# Minibinder mutations against a Nitrospinaceae protein

The target is a sulfatase-modifying factor enzyme-like domain-containing protein from Nitrospinaceae.

Target sequence: MKTAVRFLMAWSAWLCFAATASSAEFDDPSMVLIPEGQFVMGSGKAEDEPPHTVHLSAYYIDKHEVTQLQFEAVMDDNPSNFESPNHPVEQVTWYEARDYCLQVGKRLPTEAEWEKAARAGTSTIFYWGDAIDGDHAWYWDNSGKTTHPVGQKKPNPLGLFDAAGNVWEWVLDNYSDTYYTESPKRDPKGPFDGKYRSIRGGSWRDLEQTLRATRRNYELAAGRFDHIGFRCVREVE

Starting binder sequence: MDFDDDEEFDEEVFYRFRQHPNYYEFYYHFQKNLPDIDFKTVKRDPKKQKKFYNLFKEFLKAKEKGNEDDFEELFKKYKDL

This is the structural model for those sequences.
Amino acid sequence: MKTAVRFLMAWSAWLCFAATASSAEFDDPSMVLIPEGQFVMGSGKAEDEPPHTVHLSAYYIDKHEVTQLQFEAVMDDNPSNFESPNHPVEQVTWYEARDYCLQVGKRLPTEAEWEKAARAGTSTIFYWGDAIDGDHAWYWDNSGKTTHPVGQKKPNPLGLFDAAGNVWEWVLDNYSDTYYTESPKRDPKGPFDGKYRSIRGGSWRDLEQTLRATRRNYELAAGRFDHIGFRCVREVE
Amino acid sequence: MDFDDDEEFDEEVFYRFRQHPNYYEFYYHFQKNLPDIDFKTVKRDPKKQKKFYNLFKEFLKAKEKGNEDDFEELFKKYKDL
């Protein structure tokens, strides 16, 4: 596939050589590879997050929330309330977040993909431990009532920034408080329909208990809030 | 954004009042004073949405009068929200 330029020659003929490129690398420094595997999703600390095992295919996830500069360059609009080019974009609907990711060759993460990446193999309340630590997140106590430039806090063990705090992040899934009890084991995508989409991670205006990595929330898909933005994922080819 | 006390409450009103410039301060006090109430339960129940909106209107009146020391007592009235 894409381990070297030499694999590009097959595209023009629509007849790709069957290349078994075992060492193909996706070399996008803005993303992190999340390997295929399972994890225990949910913690049971709230009724809508009962623990259950989920197996996810491999995917790449953005290290950062999408910035206002990035969003404006693609969508020719900046809806954000806290205007600064390196802050996360916010005041975006779920549809605009989805459309941005698609236009850059990505997609929104599923709720399961988001949680697996954010927790980075940990089972603690927060991905940094069991006690609040303002070195890892922008939240009510330290945000000064505004968003901040992406990547200023300490990342999680996989190199993701701001997976707690700054802005809530849209995910693909429709929200259902009972979905975890019905969830397929492999690559769950949420309920088929609904008017609410799940959001994850907490924001600059939230208290510490909202920053739990397994904490679920939701909003109307057409809603706009100065504390909701997003990041993208990409399929592994 | 101004709300008439006689305005019919619905899901659109619930969305609109959460756009008010003072909403984030109100939400902070809600989280602090009513920590046992999960906001997700409020967002999905129209009766709770209306009570939450009424609490917001009372918060704005208290703030306008400069009675910030009364916020805790105000929110406690809604402990069973």

Every structure here is predicted, and each verdict on binding is computed from the modelled interface rather than measured.

## Helix 2 and the charged contacts

What does the binder mutation Y23->F do in trial 1?

It is predicted to stabilize the complex, and the variant becomes the baseline. Position 23, in the binder's helix 2, only grazes the target's R205, whether it holds tyrosine or phenylalanine. The mutation removes a hydroxyl and keeps the ring, but the contacts do not explain the gain.

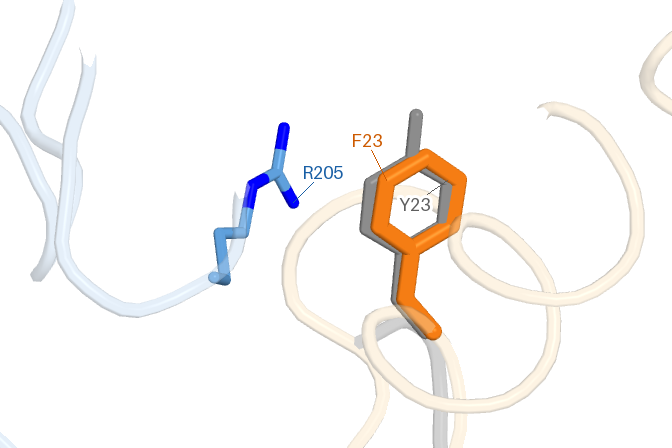
Y23->F beside the target's R205, with the old side chain gray, the new one orange and target residues blue. In every panel, a dashed line is a polar contact in that particular model; the discussion ignores those that don't recur across predictions.

How does D10->T/R18->Y/Q19->N/R44->L compare with the baseline in trial 2?

Predicted affinity is much lower, and the model finds no reliable placement for the binder. In the baseline, binder R18 forms a salt bridge with the target's E219 and rests against its F225. Binder Q19 hydrogen-bonds to the backbone of target R224, binder R44 pairs with target D177, and D10 has no lasting contact. Removing positive charges that face acidic partners is a plausible cause, though no mutation is isolated. The baseline stays.

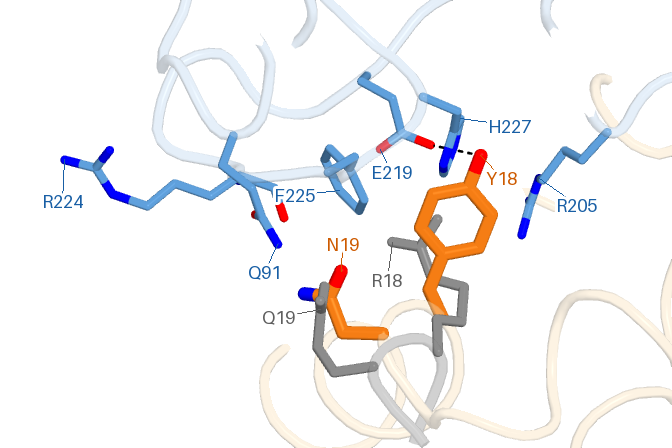
R18->Y and Q19->N, with target residues including E219, R224 and F225.

In trial 3, what follows from E11->Y/Y27->F/D38->H/R44->K?

The variant is far less likely to bind, by the model, and is dropped. Its pose is uncertain, so only the old contacts offer clues. The binder's E11 and D38 form salt bridges with the target's K195 and R215, respectively, and neither replacement is negatively charged. That may matter more than the conservative swaps at Y27, which lies against target R205, and at R44.

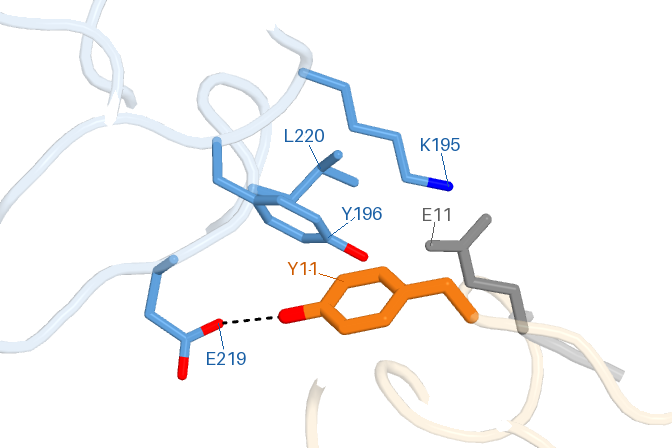
E11->Y, with the target's K195, Y196, E219 and L220.

What is the effect of F23->R/D38->Y/K43->N in trial 4?

It is predicted to destabilize the complex severely, leaving no dependable pose, and is not kept. The binder's K43, in helix 3, ordinarily follows a target strand, hydrogen-bonding to N217 and the Y218 backbone, leaning on Y218 and pairing with E219. Asparagine is shorter and neutral. The variant also gives up the charge of D38 and puts an arginine near the target's R205, so several causes are possible.

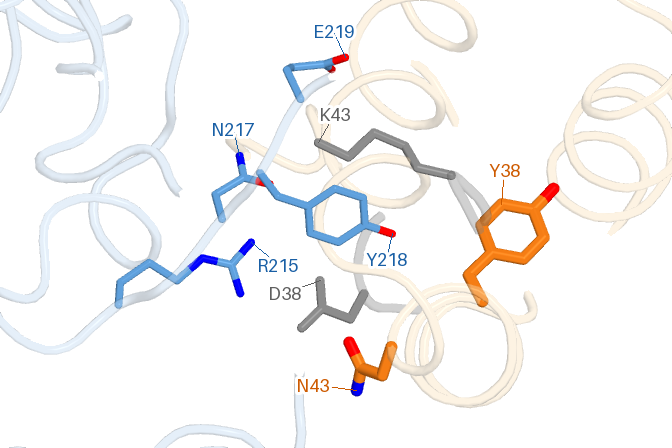
K43->N and D38->Y, overlaid on the baseline pose, with the target's R215, N217, Y218 and E219.

## The W140 patch and the strand contacts

How does the binder fare with Y24->A in trial 5?

It is a much poorer predicted binder, with no convincing pose, and the baseline holds. The binder's Y24 lies against the target's W140 and K145. Alanine offers neither a ring nor a polar group, which may leave this patch poorly matched. The result counts against alanine here without showing that only tyrosine will do.

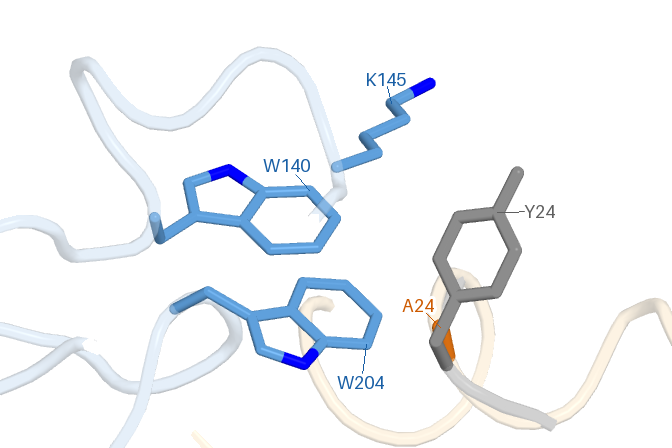
Y24->A, overlaid on the baseline pose, with the target's W140, K145 and W204.

Where does R18->F/Q19->R/Q31->Y leave the design in trial 6?

Predicted affinity is far lower, the binder cannot be placed with confidence, and the variant is discarded. Phenylalanine at 18 might still meet the target's F225, but it cannot form a salt bridge with E219. Arginine at 19 adds positive charge near the target's R224, and tyrosine adds bulk where binder Q31 touches target L207. Their separate effects are unknown.

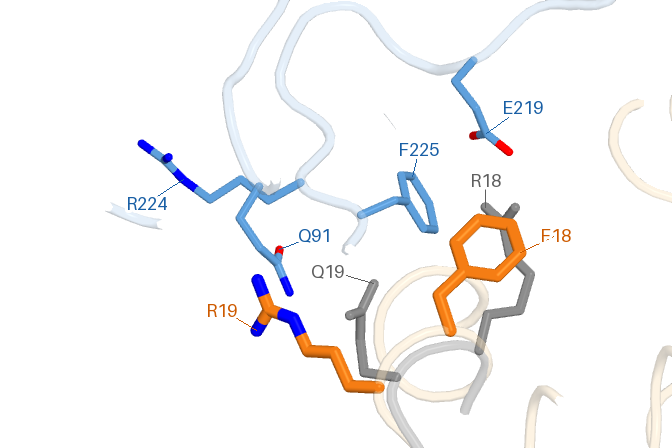
R18->F and Q19->R, overlaid on the baseline pose, with the target's Q91, E219, R224 and F225.

What happens with Y15->L/R18->Q/K32->S/K40->L in trial 7?

By the model, the variant is much less likely to bind and has no trustworthy pose, so it is set aside. Besides R18, it replaces other well-connected binder residues. Y15 covers the target's G223 and F225 and hydrogen-bonds to its R224 backbone. K40 pairs with the target's D48, hydrogen-bonds to its R216 backbone and lies along R216, N217 and Y218. Leucine can make none of those side-chain bonds. Binder K32 only brushes target L207, so it seems a less likely cause.

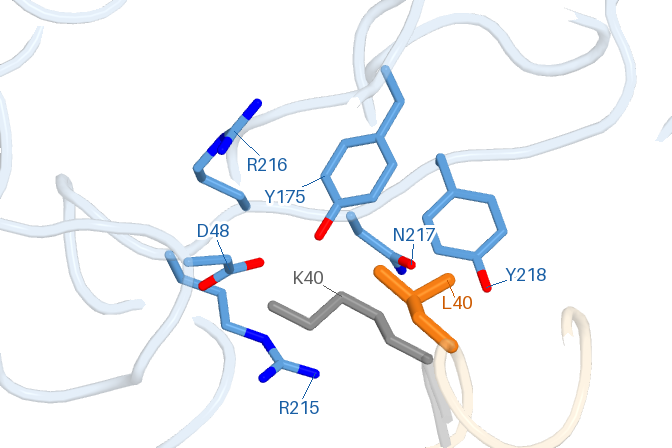
K40->L, overlaid on the baseline pose, with target residues including D48, R215, R216 and Y218.

What does K40->F do by itself in trial 8?

It is predicted to destabilize the complex and is not carried forward. The new ring rests on the target's R215, whose positive charge sat close to the lysine's own, but the salt bridge to D48 and the hydrogen bonds to R216 and Y218 disappear. Elsewhere, binder Y15 gains contact with target L220, and binder K43 gains a backbone hydrogen bond to Y218. The lysine's polar network appears to be worth more than these gains and the relief of charge repulsion.

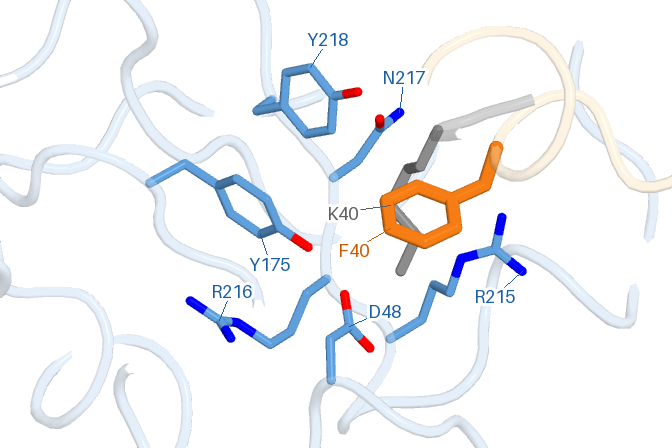
K40->F, with target residues including D48, R215, R216 and Y218.

How does Y24->S/Y28->I/R44->K/F52->Y perform in trial 9?

Predicted affinity is higher, and this variant becomes the baseline. Binder S24 makes only light contact with the target's W140, W204 and R205. Binder I28 keeps the tyrosine's contacts with target W140 and L207, while binder K44 preserves the salt bridge to D177 and lies against Y218. Position 52, in helix 4, has no steady target contact before or after.

No single mutation can take the credit. Still, a ring at 24 is evidently dispensable in this setting. Serine's hydroxyl may suit the site better than alanine's methyl group, or the accompanying mutations may compensate.

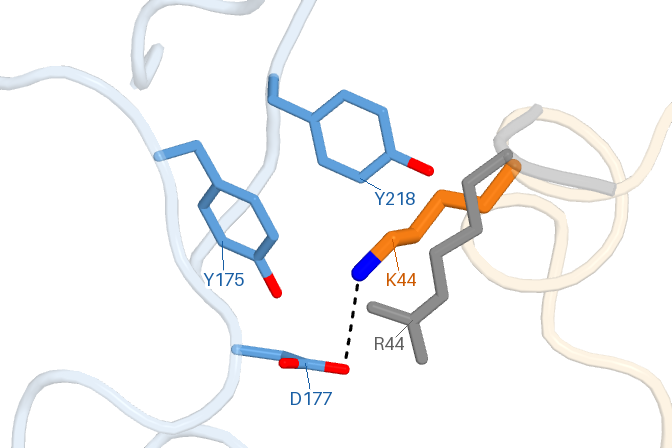
R44->K, with the target's Y175, D177 and Y218.

## The E219 and D177 regions

What does R18->Q do on its own in trial 10?

It makes a far poorer predicted binder, so the baseline is unchanged. Glutamine hardly reaches the target's E219 and F225, where arginine supplied a salt bridge and close packing. A new hydrogen bond from binder Q31 to target T210 does not compensate. This single mutation suggests that position 18 needs length and positive charge, and it may help explain trials 2, 6 and 7.

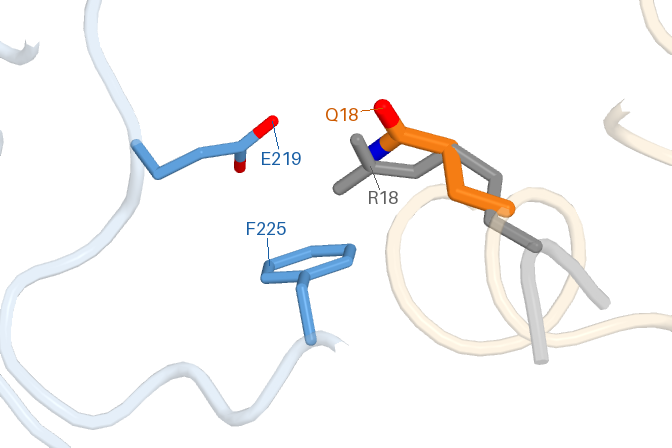
R18->Q, with the target's E219 and F225.

In trial 11, what is the result of E11->L/K40->Q/K44->L?

The set is predicted to destabilize the complex greatly and is dropped. Each new side chain still touches the target: L11 meets K195, Q40 hydrogen-bonds to D48, and L44 lies against Y196 and Y218. The binder's Y15, S24 and Q31 also gain contacts, with target L220, R205 and T210 respectively. However, the salt bridges to K195, D48 and D177 are gone, which suggests that neutral contacts are a poor substitute for these charge pairs taken together.

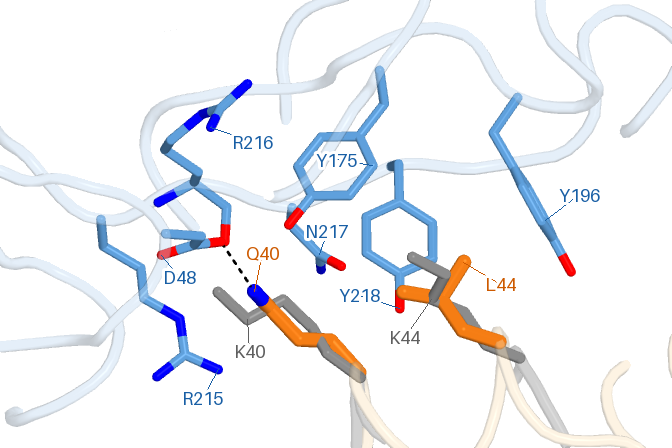
K40->Q and K44->L, with target residues including D48, Y196 and Y218.

What comes of F23->Y/I28->Y/K44->R in trial 12?

The variant is more likely to bind, by the model, and becomes the baseline. All three positions regain their starting residues, while S24 and Y52 remain. Binder Y23 lies against target R205 and Y28 against W140 and L207, as their predecessors did. Binder R44 keeps the D177 salt bridge and fits against that residue, though it gives up the lysine's contacts with Y218.

Binder S24 now settles against target W204, while binder Q19 and K32 lose contact with F225 and L207. The source of the gain is unclear, and the advantage of F23 in trial 1 may depend on the surrounding sequence.

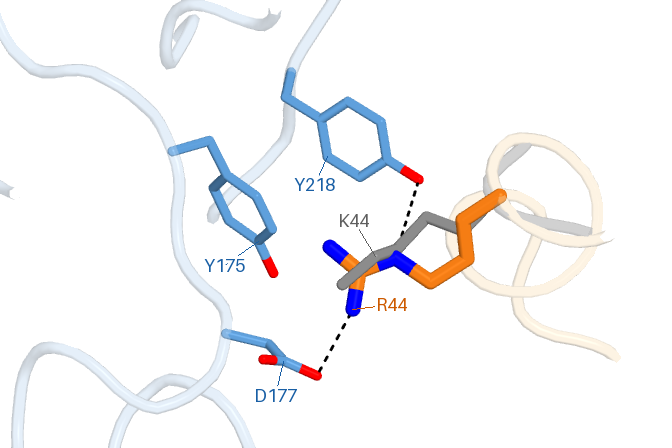
K44->R, with the target's Y175, D177 and Y218.

## Helix 1 and its neighbours

How does Y15->T affect the complex in trial 13?

Predicted affinity is lower, and Y15 stays. Threonine still touches the target's F225, as binder Q19 now does too, but it loses the contact with G223 and the hydrogen bond to the R224 backbone. Tyrosine probably suits this loop because its ring can cover a glycine while its hydroxyl reaches a backbone partner.

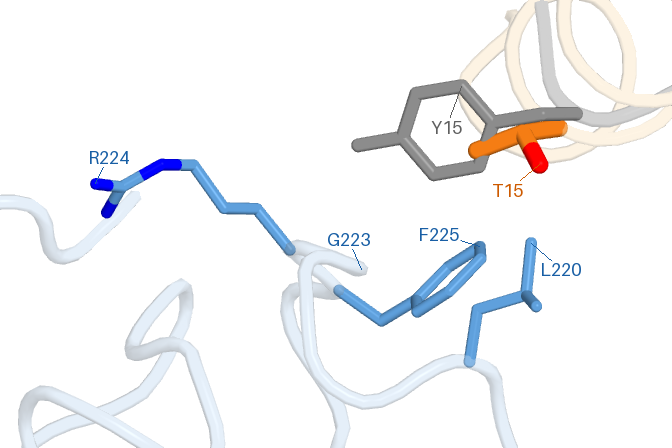
Y15->T, with the target's L220, G223, R224 and F225.

What about Q19->M in trial 14?

The result is a poorer predicted binder, which is not kept. Methionine rests against the target's F225 but lacks the amide that hydrogen-bonded to the R224 backbone. The polar bond appears more valuable here than the added hydrophobic contact.

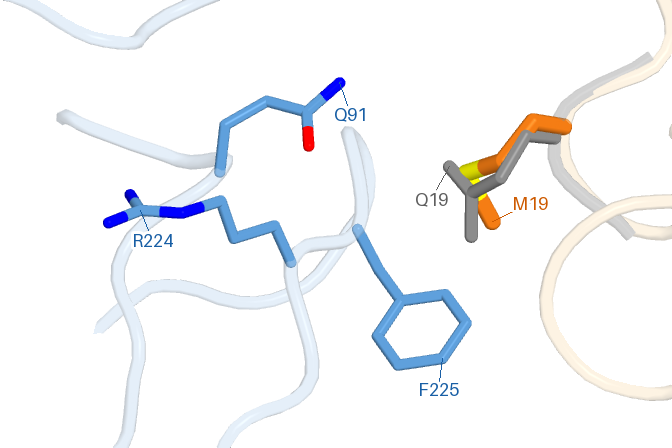
Q19->M, with the target's Q91, R224 and F225.

How does R18->Q/R44->K/N67->L compare in trial 15?

The model rates it less likely to bind, and the baseline stands. Binder Q18 again only skims the target's E219 and F225. Binder K44 retains the salt bridge to target D177 without arginine's packing, and position 67 makes no steady target contact. Given trial 10, R18->Q is the likeliest cause, although the decline is smaller here.

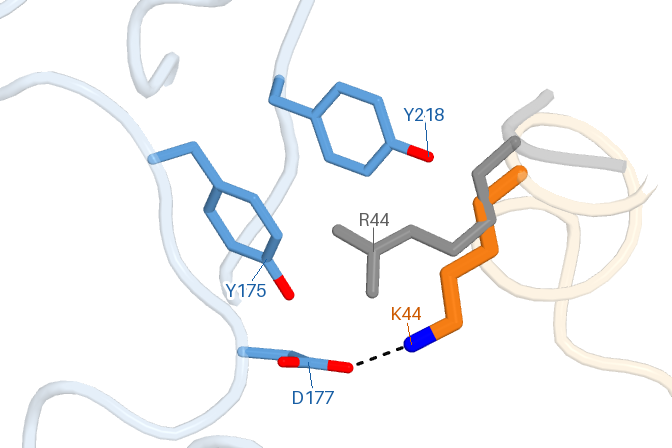
R44->K, with the target's Y175, D177 and Y218.

What does E25->D do in trial 16?

Predicted affinity is essentially unchanged, and the baseline keeps E25. The glutamate, in helix 2, just grazes the target's W140, whereas aspartate forms a salt bridge with the target's K145. A new charge pair need not help, perhaps because it competes with water at the edge of the interface.

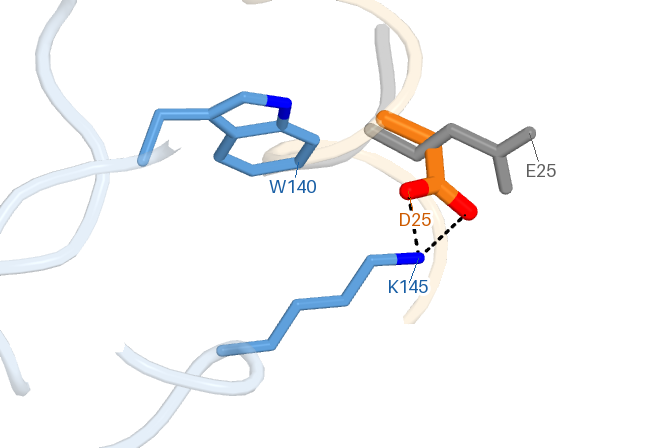
E25->D, with the target's W140 and K145.

In trial 17, what follows from Y15->F/R18->P/R44->K?

The combination is predicted to destabilize the complex sharply, gives no reliable pose and is discarded. Phenylalanine lacks the hydroxyl of binder Y15, the likely partner of the target's R224 backbone. Proline cannot pair with the target's E219 and may kink helix 1. R44->K was part of the gain in trial 9, so it is the weaker suspect.

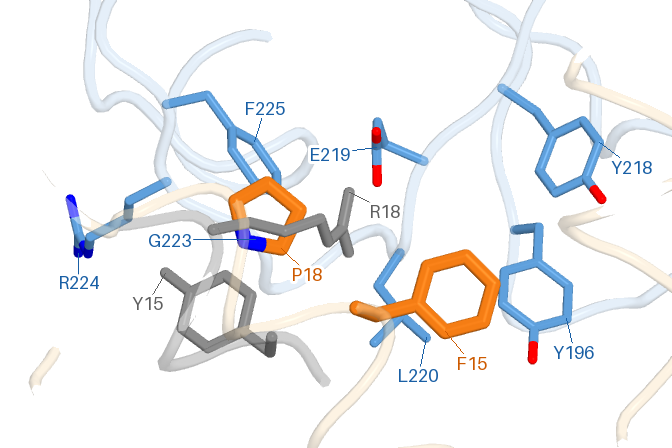
Y15->F and R18->P, with target residues including E219, G223, R224 and F225.

## The whole interface

The best design is the baseline from trial 12: MDFDDDEEFDEEVFYRFRQHPNYSEFYYHFQKNLPDIDFKTVKRDPKKQKKYYNLFKEFLKAKEKGNEDDFEELFKKYKDL

It is a far better predicted binder than the starting design, and its interface is modelled with confidence. It differs from the start only by Y24->S/F52->Y. Neither mutation was tested alone, and only S24 makes steady contact with the target.

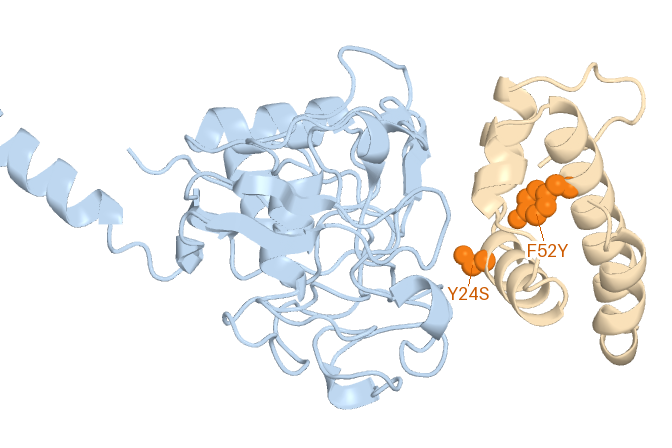
The final complex, with the target pale blue, the binder pale orange and side chains that differ from the start as orange spheres.

The predictions favor a binder that matches this target's charges. The clearest cases are arginine at 18, for the target's E219 and F225, and lysine at 40, for its D48 and nearby backbone. The binder's E11, D38, K43 and R44 pair with the target's K195, R215, E219 and D177, respectively, though they were changed only in groups. Lysine also preserves the pairing at 44.

At the target's G223 to F225 loop, the predictions favor tyrosine at 15 and glutamine at 19, both able to hydrogen-bond to the backbone. In helix 2, the favored design has tyrosines at 23 and 27 against target R205, serine at 24 against W204, tyrosine at 28 against W140 and L207, and glutamine at 31 against L207. Phenylalanine at 23 and isoleucine at 28 keep similar contacts.

The predictions argue against alanine at 24, a small side chain at 15, neutral residues at 18 or 40, and trading established salt bridges or hydrogen bonds for hydrophobic contact.